# Nanobody swaps against MTH_191

The target is the putative glutamine amidotransferase MTH_191 from Methanothermobacter thermautotrophicus.

Target sequence: CGIAGVVYKDGKLHSVGADMTRMLHALQHRGPDSAGFAIYGGLGLEENDYLLNIEVKDKPGLLDMVKETVELVSPIGSDEVIPSVENHIIYRCRITLESFSQLKPLIMDIDSIDDVIVLNGSHSFEMIKDVGSVLEIADRYDTWSKKGTHAIGHTRFSTESIVDRYHAHPFQSYIIPDITVVHNGQITNYWKIREPLERKGHIFETNNDTECIVHYVADKLASGYSLEEALEQSVKDMDGPFSYIVGTPQGVGIAKDQLGLRPGVMAENDEVFAVASEEVSLREVMDTSEVEQISPGEVRVYEI

Starting nanobody, numbered sequentially along its chain: EVQLVESGGGLVQPGGSLRLSCAASGFTFSSYAMAWYRQAPGKGRELVAGISYGGSTDYADSVKGRFTISRDNAKNTLYLQMNSLRPEDTAVYYCAARIWTHSGYSDYWGQGTLVTVSS

Co-folded model of the target and the binder:
């Protein structure tokens, strides 16, 4: 697995979709499995608008049921259908809610429809995740043209027998808006971390340890921690070999386990910060001879 | 728009009690930690008490055992019960939250409510 992140410090729109596509492609060493993107800052949505990202089996009448369900809560603004593999389409639509608190209940209503899975809903970032190679996904969703201020991404090059879109990174928590995580490695005590979060009302959709990370970080932020404090505490509480990148509306954060067993490099200049599993990925967005290894137990936060 | 509106301040004699309330709107109240701060004349603002979104509390040493912070998520209201008041508790009391909105992480404050402890 490979992870990557890029941040433009000036807070202006840049071709971060193209940047992340090149960074992830450089990390993908053989035949495709899946890739995922969270691209922040470029959606340009009005204050109460959200983008829903829905996997729908390609069969007659099902998309209409999805639209009818959405329309009970909100008129549908712009929308699109993206054909995908394995007899599915990806339906994306812009909606308007009275508050953020309406988002998760709507997602759960849509999820109750057989053969329909909501991949995410968001305001400040666009999530793209699918099965296939980085380049196939980039062409399918036109990641090359996506603009923003920062992005995080993940790629798998494993041959696991079953890969689906919902379990691909990034993962997202809905306790607070627009927090995403990509991860390389394993959280070996994730059940110890998960249990207290469930008692606080976090709803886990998977048994994936990366979902545990995003819920943990969201919990700390909701409890008044800064992002840096949340990440520092995570390094103390979580066991196992891991590196992760968290995306927020304001920037990115990275954390590496105390033993430093997973690869990670980063580079920075006055305009750009980049992090990746491998140096070849960083060089897609930054022309530099000064690349740092991420130190054991290191936490870094870059906010615009 | 996030709003925090305090009430319940006033003049009270030493040893007396007051209960402060903070009505919150414009965000999902139950998802965030809340706090009371105070600012005495000529002094900086200091944390009095905090309460996590899950109900865990923390207190400044100067008020432990005398003040109780609580929240009612159904009413979107934060409370501070202040007992055994002392003249040094005289201050403007502020309701505060650190809230993660669409545009990121921001601190929000109420306008404050004055508590005066004197004979």
């Amino acid at each position: 697995c490979g992870i990557a992140g890029v941040v433009y410090k000036d807070g202006k729109l840049h071709s971060v979709g193209a940047d992340m596509t090149r960074m992830l492609h450089a990390l993908q060493h053989r035949g495709p499995d899946s890739a995922g993107f969270a691209i922040y800052g470029g959606l340009g949505l009005e204050e109460n608008d959200y983008l829903l990202n829905i996997e729908v089996k390609d069969k007659p009448g099902l998309l209409d049921m999805v639209k009818e369900t959405v329309e009970l809560v909100s008129p549908i603004g712009s929308d699109e259908v993206i054909p995908s593999v394995e007899n599915h389409i990806i339906y994306r639509c812009r909606i308007t809610l009275e508050s953020f608190s309406q988002l998760k209940p709507l997602i759960m209503d849509i999820d109750s429809i057989d053969d329909v899975i909501v991949l995410n809903g968001s305001h400040s970032f666009e999530m793209i995740k699918d099965v296939g190679s980085v380049l196939e996904i980039a062409d399918r969703y036109d990641t090359w043209s996506k603009k923003g201020t920062h992005a995080i991404g993940h790629t798998r090059f494993s041959t696991e027998s079953i890969v689906d879109r919902y379990h691909a990174h990034p993962f997202q928590s809905y306790i607070i808006p627009d927090i995403t995580v990509v991860h390389n490695g394993q959280i070996t005590n994730y059940w110890k971390i998960r249990e207290p979060l469930e008692r606080k009302g976090h709803i886990f959709e998977t048994n994936n340890d990366t979902e545990c990370i995003v819920h943990y970080v969201a919990d700390k932020l909701a409890s008044g921690y800064s992002l840096e404090e949340a990440l520092e505490q995570s390094v103390k509480d979580m066991d196992g070999p891991f590196s992760y990148i968290v995306g927020t509306p304001q920037g990115v954060g990275i954390a590496k386990d105390q033993l430093g067993l997973r690869p990670g490099v980063m580079a920075e200049n006055d305009e750009v910060f980049a992090v990746a599993s491998e140096e070849v990925s960083l060089r897609e967005v930054m022309d530099t001879s000064e690349v740092e290894q991420i130190s054991p137990g290191e936490v870094r936060v870059y906010e615009i | 728009e996030v709003q925090l509106v305090e009430s319940g301040g006033g003049l009270v004699q030493p040893g007396g009690s007051l209960r402060l309330s903070c009505a919150a709107s414009g965000f999902t109240f139950s998802s965030y930690a809340m706090a009371w701060y105070r600012q005495a004349p000529g002094k900086g603002r200091e944390l009095v008490a905090g309460i996590s979104y899950g109900g865990s509390t923390d207190y400044a040493d100067s008020v432990k055992g005398r003040f109780t912070i609580s929240r009612d998520n159904a009413k979107n209201t934060l409370y501070l019960q202040m007992n055994s008041l002392r003249p040094e508790d005289t201050a403007v009391y502020y309701c505060a939250a650190r809230i993660w909105t669409h545009s990121g992480y921001s601190d929000y404050w109420g306008q404050g409510t004055l508590v005066t402890v004197s004979s």

Nothing here is measured: every structure and every effect on binding is a computed prediction.

## Step 1: S56N+D107Q

Q: What happens when the binder takes on amide side chains, with S56N in CDR2 and D107Q in CDR3?

A: Predicted binding is stronger, and this design becomes the running best. The starting nanobody has no reliable placement on the target, but this one settles with N56 just grazing target K200 and S223. Binder Q107 makes no lasting contact. Removing a negative charge may help, although these light contacts do not explain the gain and neither swap is tested alone.

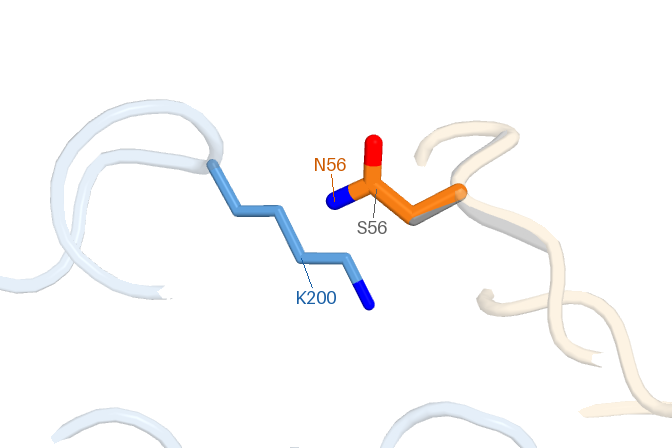
S56N near target K200, with the old binder overlaid on the new pose, the old side chain in gray, the new one in orange and the target residue in blue. Throughout, dashed lines are the polar contacts of just the one model drawn; the text goes by what most predictions agree on, which may be fewer bonds.

## Step 2: W100Y

Q: W100Y puts a smaller, more polar aromatic ring in CDR3. How does the design compare?

A: It scores level with the running best, so tryptophan stays. Binder W100 lies against target I176, I179, L221 and T248, a largely hydrophobic patch. Tyrosine keeps I176 and L221 and adds a hydrogen bond to the backbone of target Y225. Elsewhere, binder Y53, N56 and R98 gain packing against target A222, K200 and Y225, respectively. These additions may offset the ring's shorter reach.

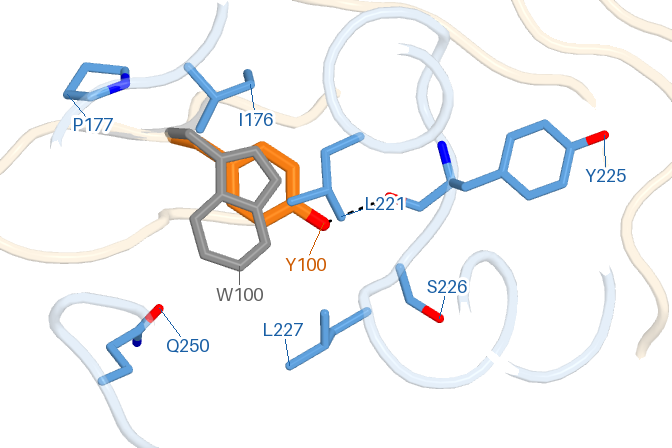
W100Y among target residues including I176, L221 and Y225.

## Step 3: Y53S+A96V+Q107K

Q: Y53S removes a ring from CDR2, while A96V+Q107K adds bulk and a positive charge to CDR3. What is the effect?

A: The combination is predicted to impair binding and is dropped. In the running best, binder Y53 only brushes target A222, and A96 and Q107 have no consistent partner on the target. Even so, the variant cannot be placed with confidence. Positions with little direct contact evidently matter, but this step alone cannot say which.

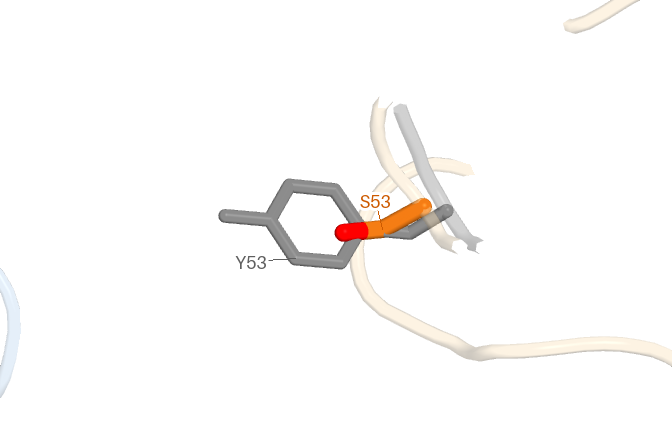
Y53S, with no target residue near enough to draw.

## Step 4: I51Q+H102M

Q: How does the binder fare with a polar side chain in CDR2, I51Q, and a flexible nonpolar one in CDR3, H102M?

A: Predicted binding is essentially unchanged, and neither swap is kept. Binder position 51 hydrogen-bonds to target S223 backbone to backbone, which either residue can do. Where binder H102 rests against target H123, methionine also reaches the target's Y50, F100 and P177.

Binder Y37 gains a hydrogen bond to the target G224 backbone, and binder S52 and Y53 add packing, but the salt bridge from binder R98 to target E229 is lost. Gains and losses may cancel.

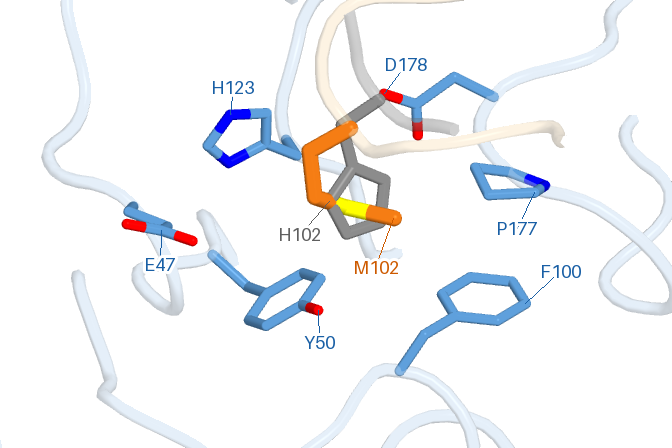
H102M beside target residues including Y50, F100, H123 and P177.

## Step 5: Y53S+A96V

Q: What do Y53S in CDR2 and A96V in CDR3 do when binder Q107 is left alone?

A: This design scores far above the running best and replaces it. The contacts do not explain why: binder S53 skims target A222 as tyrosine did, and V96 has no steady partner. An effect on loop shape is possible.

The comparison with step 3 is more telling. The two variants differ only by Q107K, so lysine at 107 is unfavorable in this background.

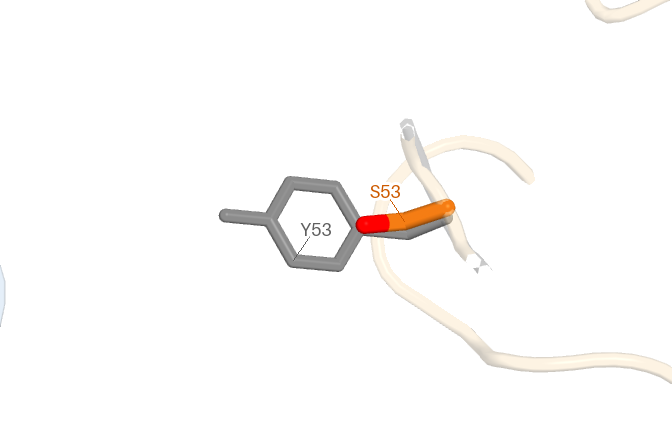
Y53S, with no target residue within drawing range.

## Step 6: V96T+Y105F+Q107D

Q: Within CDR3, V96T adds a hydroxyl, Y105F removes one and Q107D restores the original acid. What follows?

A: Predicted binding is far weaker, and the swaps are discarded. The binder loses its well-defined position. Its Y105 had been hydrogen-bonding to target Q250 through the backbone, which phenylalanine could also do, while V96 and Q107 had no stable contacts. Charge at 107 is a plausible cause, since the start and step 3 also carry one and also fail to settle. The other two swaps cannot be ruled out.

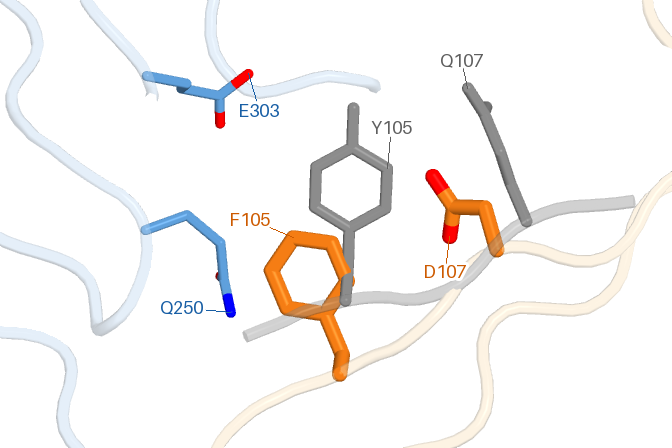
Y105F and Q107D with target Q250 and E303.

## Step 7: S52F+D58E+H102F

Q: S52F+D58E enlarges two CDR2 residues, and H102F makes a CDR3 ring nonpolar. Where does that leave the design?

A: Far below the running best, with no dependable pose, so it is set aside. Before the swaps, binder D58 forms a salt bridge with target K220 and a hydrogen bond with Y225. Binder H102 packs against target E47, Y50 and H123, hydrogen-bonding to H123 and the E47 backbone.

Phenylalanine lacks histidine's polar ring atoms, and glutamate may push the acid out of position. A ring at binder 52 might also crowd target A222 and S223, which serine just reaches. Any of these could contribute.

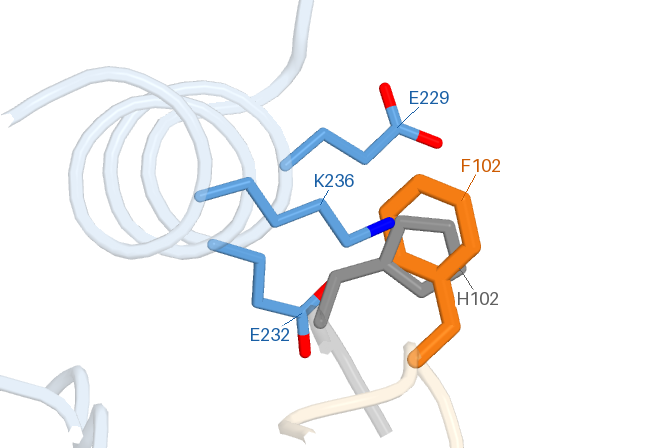
H102F with target E229, E232 and K236, the old binder superimposed on the new pose.

## Step 8: A35S+S53T+W100F

Q: What comes of one swap in each loop: A35S in CDR1, S53T in CDR2 and W100F in CDR3?

A: Together they are predicted to boost binding, and all three carry forward. Binder S35 grazes target G224 as alanine did, and T53 has no persistent contact. Binder F100 holds target I176 and L221 but gives up I179 and T248.

Meanwhile, binder Y105 gains packing against target I176 and T248 and a hydrogen bond to the P177 backbone, perhaps using room left by the smaller ring. The design advances despite losing the salt bridge from binder R98 to target E229, though no single swap can be credited.

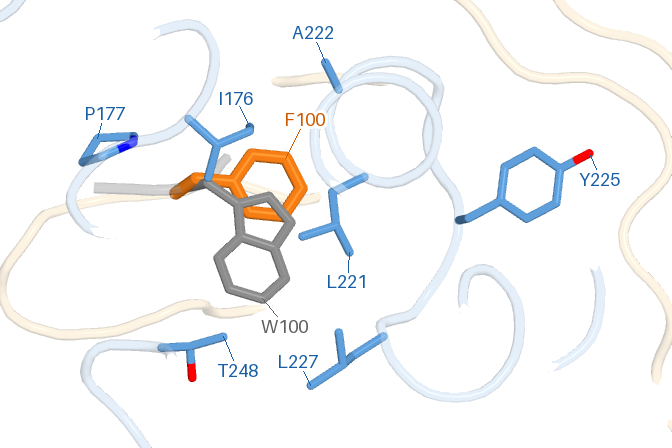
W100F among target residues including I176, P177, L221 and T248.

## Step 9: G50S+D58W+Y105T

Q: G50S+D58W adds bulk to CDR2, while Y105T trims CDR3. How does predicted binding respond?

A: It is much weaker, and the running best stands. The variant finds no convincing placement. Tryptophan cannot replace binder D58's salt bridge to target K220, and threonine is probably too short to cover target I176, T248 and P249 as Y105 does. Binder G50 sits close to target S223, so even serine might crowd it. These possible costs cannot be separated.

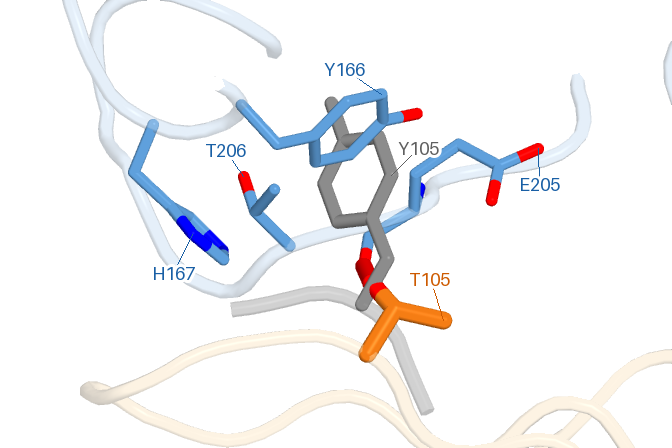
Y105T with target Y166, H167, E205 and T206, the old binder aligned to the new pose.

## Step 10: S103E

Q: What does a longer, acidic side chain, S103E, do in CDR3?

A: The design scores about the same, so serine remains. Binder S103 lightly touches target P249, whereas glutamate hydrogen-bonds to target H123. Binder H102 also gains packing against the target's F100 and P177, and binder Y105 against target L221. The cost of pulling a charged group away from water may absorb any benefit.

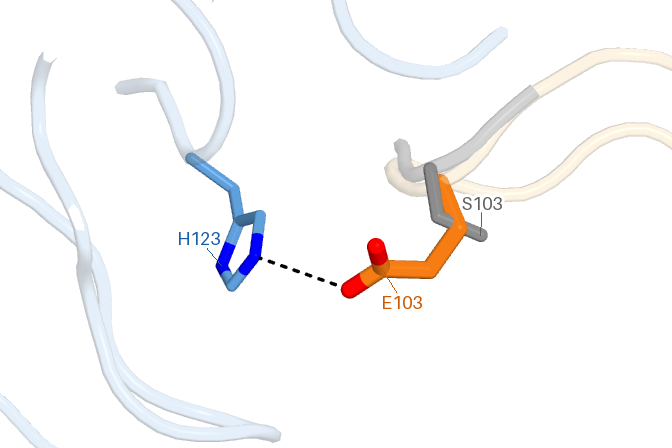
S103E beside target H123.

## Step 11: G54S+F100W

Q: G54S gives a CDR2 position a side chain, and F100W returns tryptophan to CDR3. What changes?

A: Predicted binding holds steady, and the pair is not adopted. Binder position 54 has no regular contact either way, and both rings at 100 lie against target I176 and L221. Binder Y105 loses the contacts with target I176, P177 and T248 that appeared in step 8. This suggests that the two aromatics compete for space, and that those Y105 contacts are dispensable when tryptophan is present.

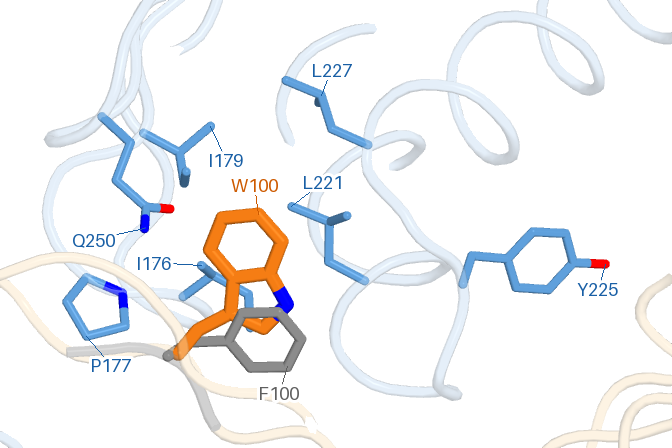
F100W among target residues including I176, I179 and L221.

## Step 12: S31D+A33I+F100W

Q: What if F100W in CDR3 comes with S31D+A33I, an acid and a branched hydrophobic residue in CDR1?

A: This set is predicted to improve binding and becomes the running best. Binder A33 only skirts target L221, A222 and G224, whereas isoleucine packs against A222. Position 31 still makes no lasting contact, and W100 keeps target I176 and L221.

Binder Y105 sheds the same contacts as in step 11, but the framework engages target G224: Y37 hydrogen-bonds to its backbone and L47 rests against it. Since F100W brought no gain alongside G54S, a snugger fit from I33 is a reasonable guess, though it is not isolated.

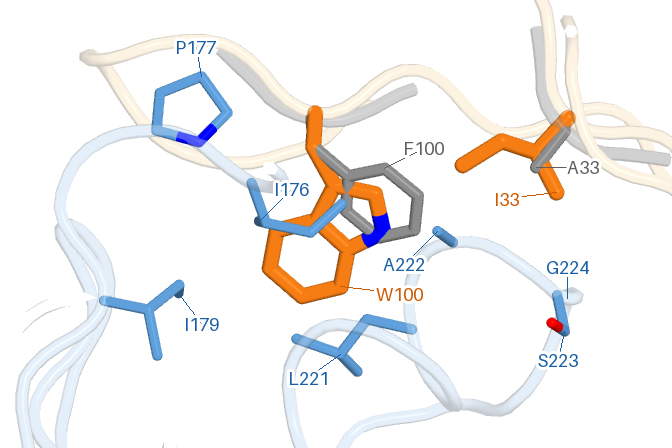
F100W and A33I with target residues including I176, L221, A222 and G224.

## Step 13: S52Y

Q: How does S52Y, a small-to-large swap in CDR2, perform on its own?

A: It is predicted to diminish binding sharply, so serine is retained. Binder S52 makes only glancing contact with target A222, yet with tyrosine the nanobody has no reliable pose. There is probably no room for a ring here, which also fits the result with S52F in step 7.

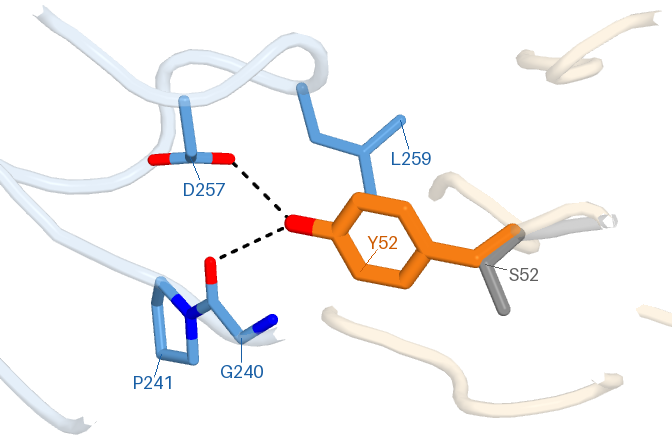
S52Y with target G240, P241, D257 and L259, the old binder overlaid on the new pose.

## Step 14: Y105N

Q: Y105N trades a CDR3 ring for a short amide. What is the result?

A: The variant scores below the running best, and tyrosine stays. Binder Y105 packs against target Q250 and hydrogen-bonds to it through its own backbone. Asparagine still hydrogen-bonds to Q250 but loses the packing. Binder L47 and R98 also stop packing against target G224 and S226, respectively, so the ring may help seat the wider interface.

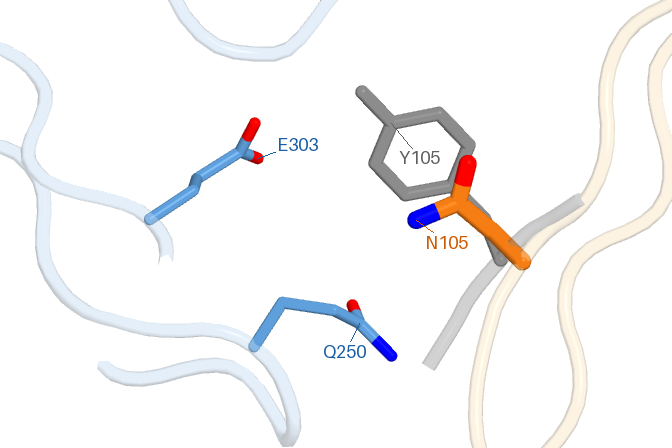
Y105N with target Q250 and E303.

## The overall best design

The design from step 12 is the best overall, scoring far above the start with a confidently predicted interface. It carries S31D+A33I+A35S+Y53T+S56N+A96V+D107Q.

Final sequence: EVQLVESGGGLVQPGGSLRLSCAASGFTFSDYIMSWYRQAPGKGRELVAGISTGGNTDYADSVKGRFTISRDNAKNTLYLQMNSLRPEDTAVYYCVARIWTHSGYSQYWGQGTLVTVSS

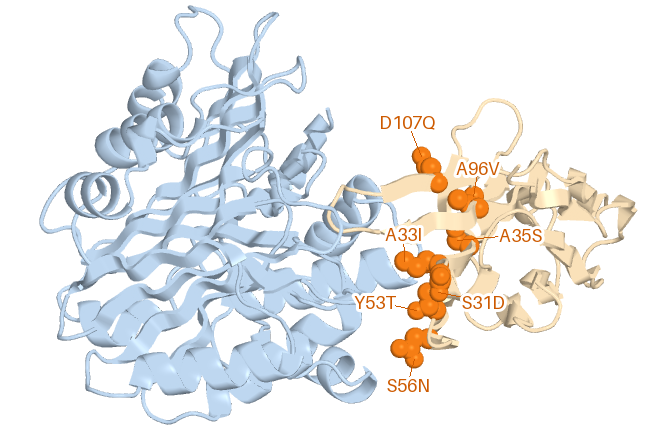
The whole final complex, with the target pale blue, the binder pale orange and side chains that differ from the start as orange spheres.

## What this target wants

The predictions favor an aromatic residue at binder 100 against target I176 and L221, with tryptophan, phenylalanine and tyrosine all tolerated. They favor keeping tyrosine at 105, beside target Q250. At 102, histidine combines packing and hydrogen bonds around target E47, Y50 and H123, although methionine appears acceptable.

Along target K220 to E229, the favored design pairs binder D58 with K220 and Y225, and sets hydrophobic I33 against A222. Binder R98 and framework Y37 hydrogen-bond to the target G224 backbone, while framework L47 covers target G224 and Y225.

The predictions disfavor a bulky ring at binder 52, a short polar residue at 105, and lysine or possibly any charge at 107. Replacing D58 looks risky, though it is never tested alone. They also favor a small polar residue at 53 together with valine at 96, even though neither makes a firm contact with the target.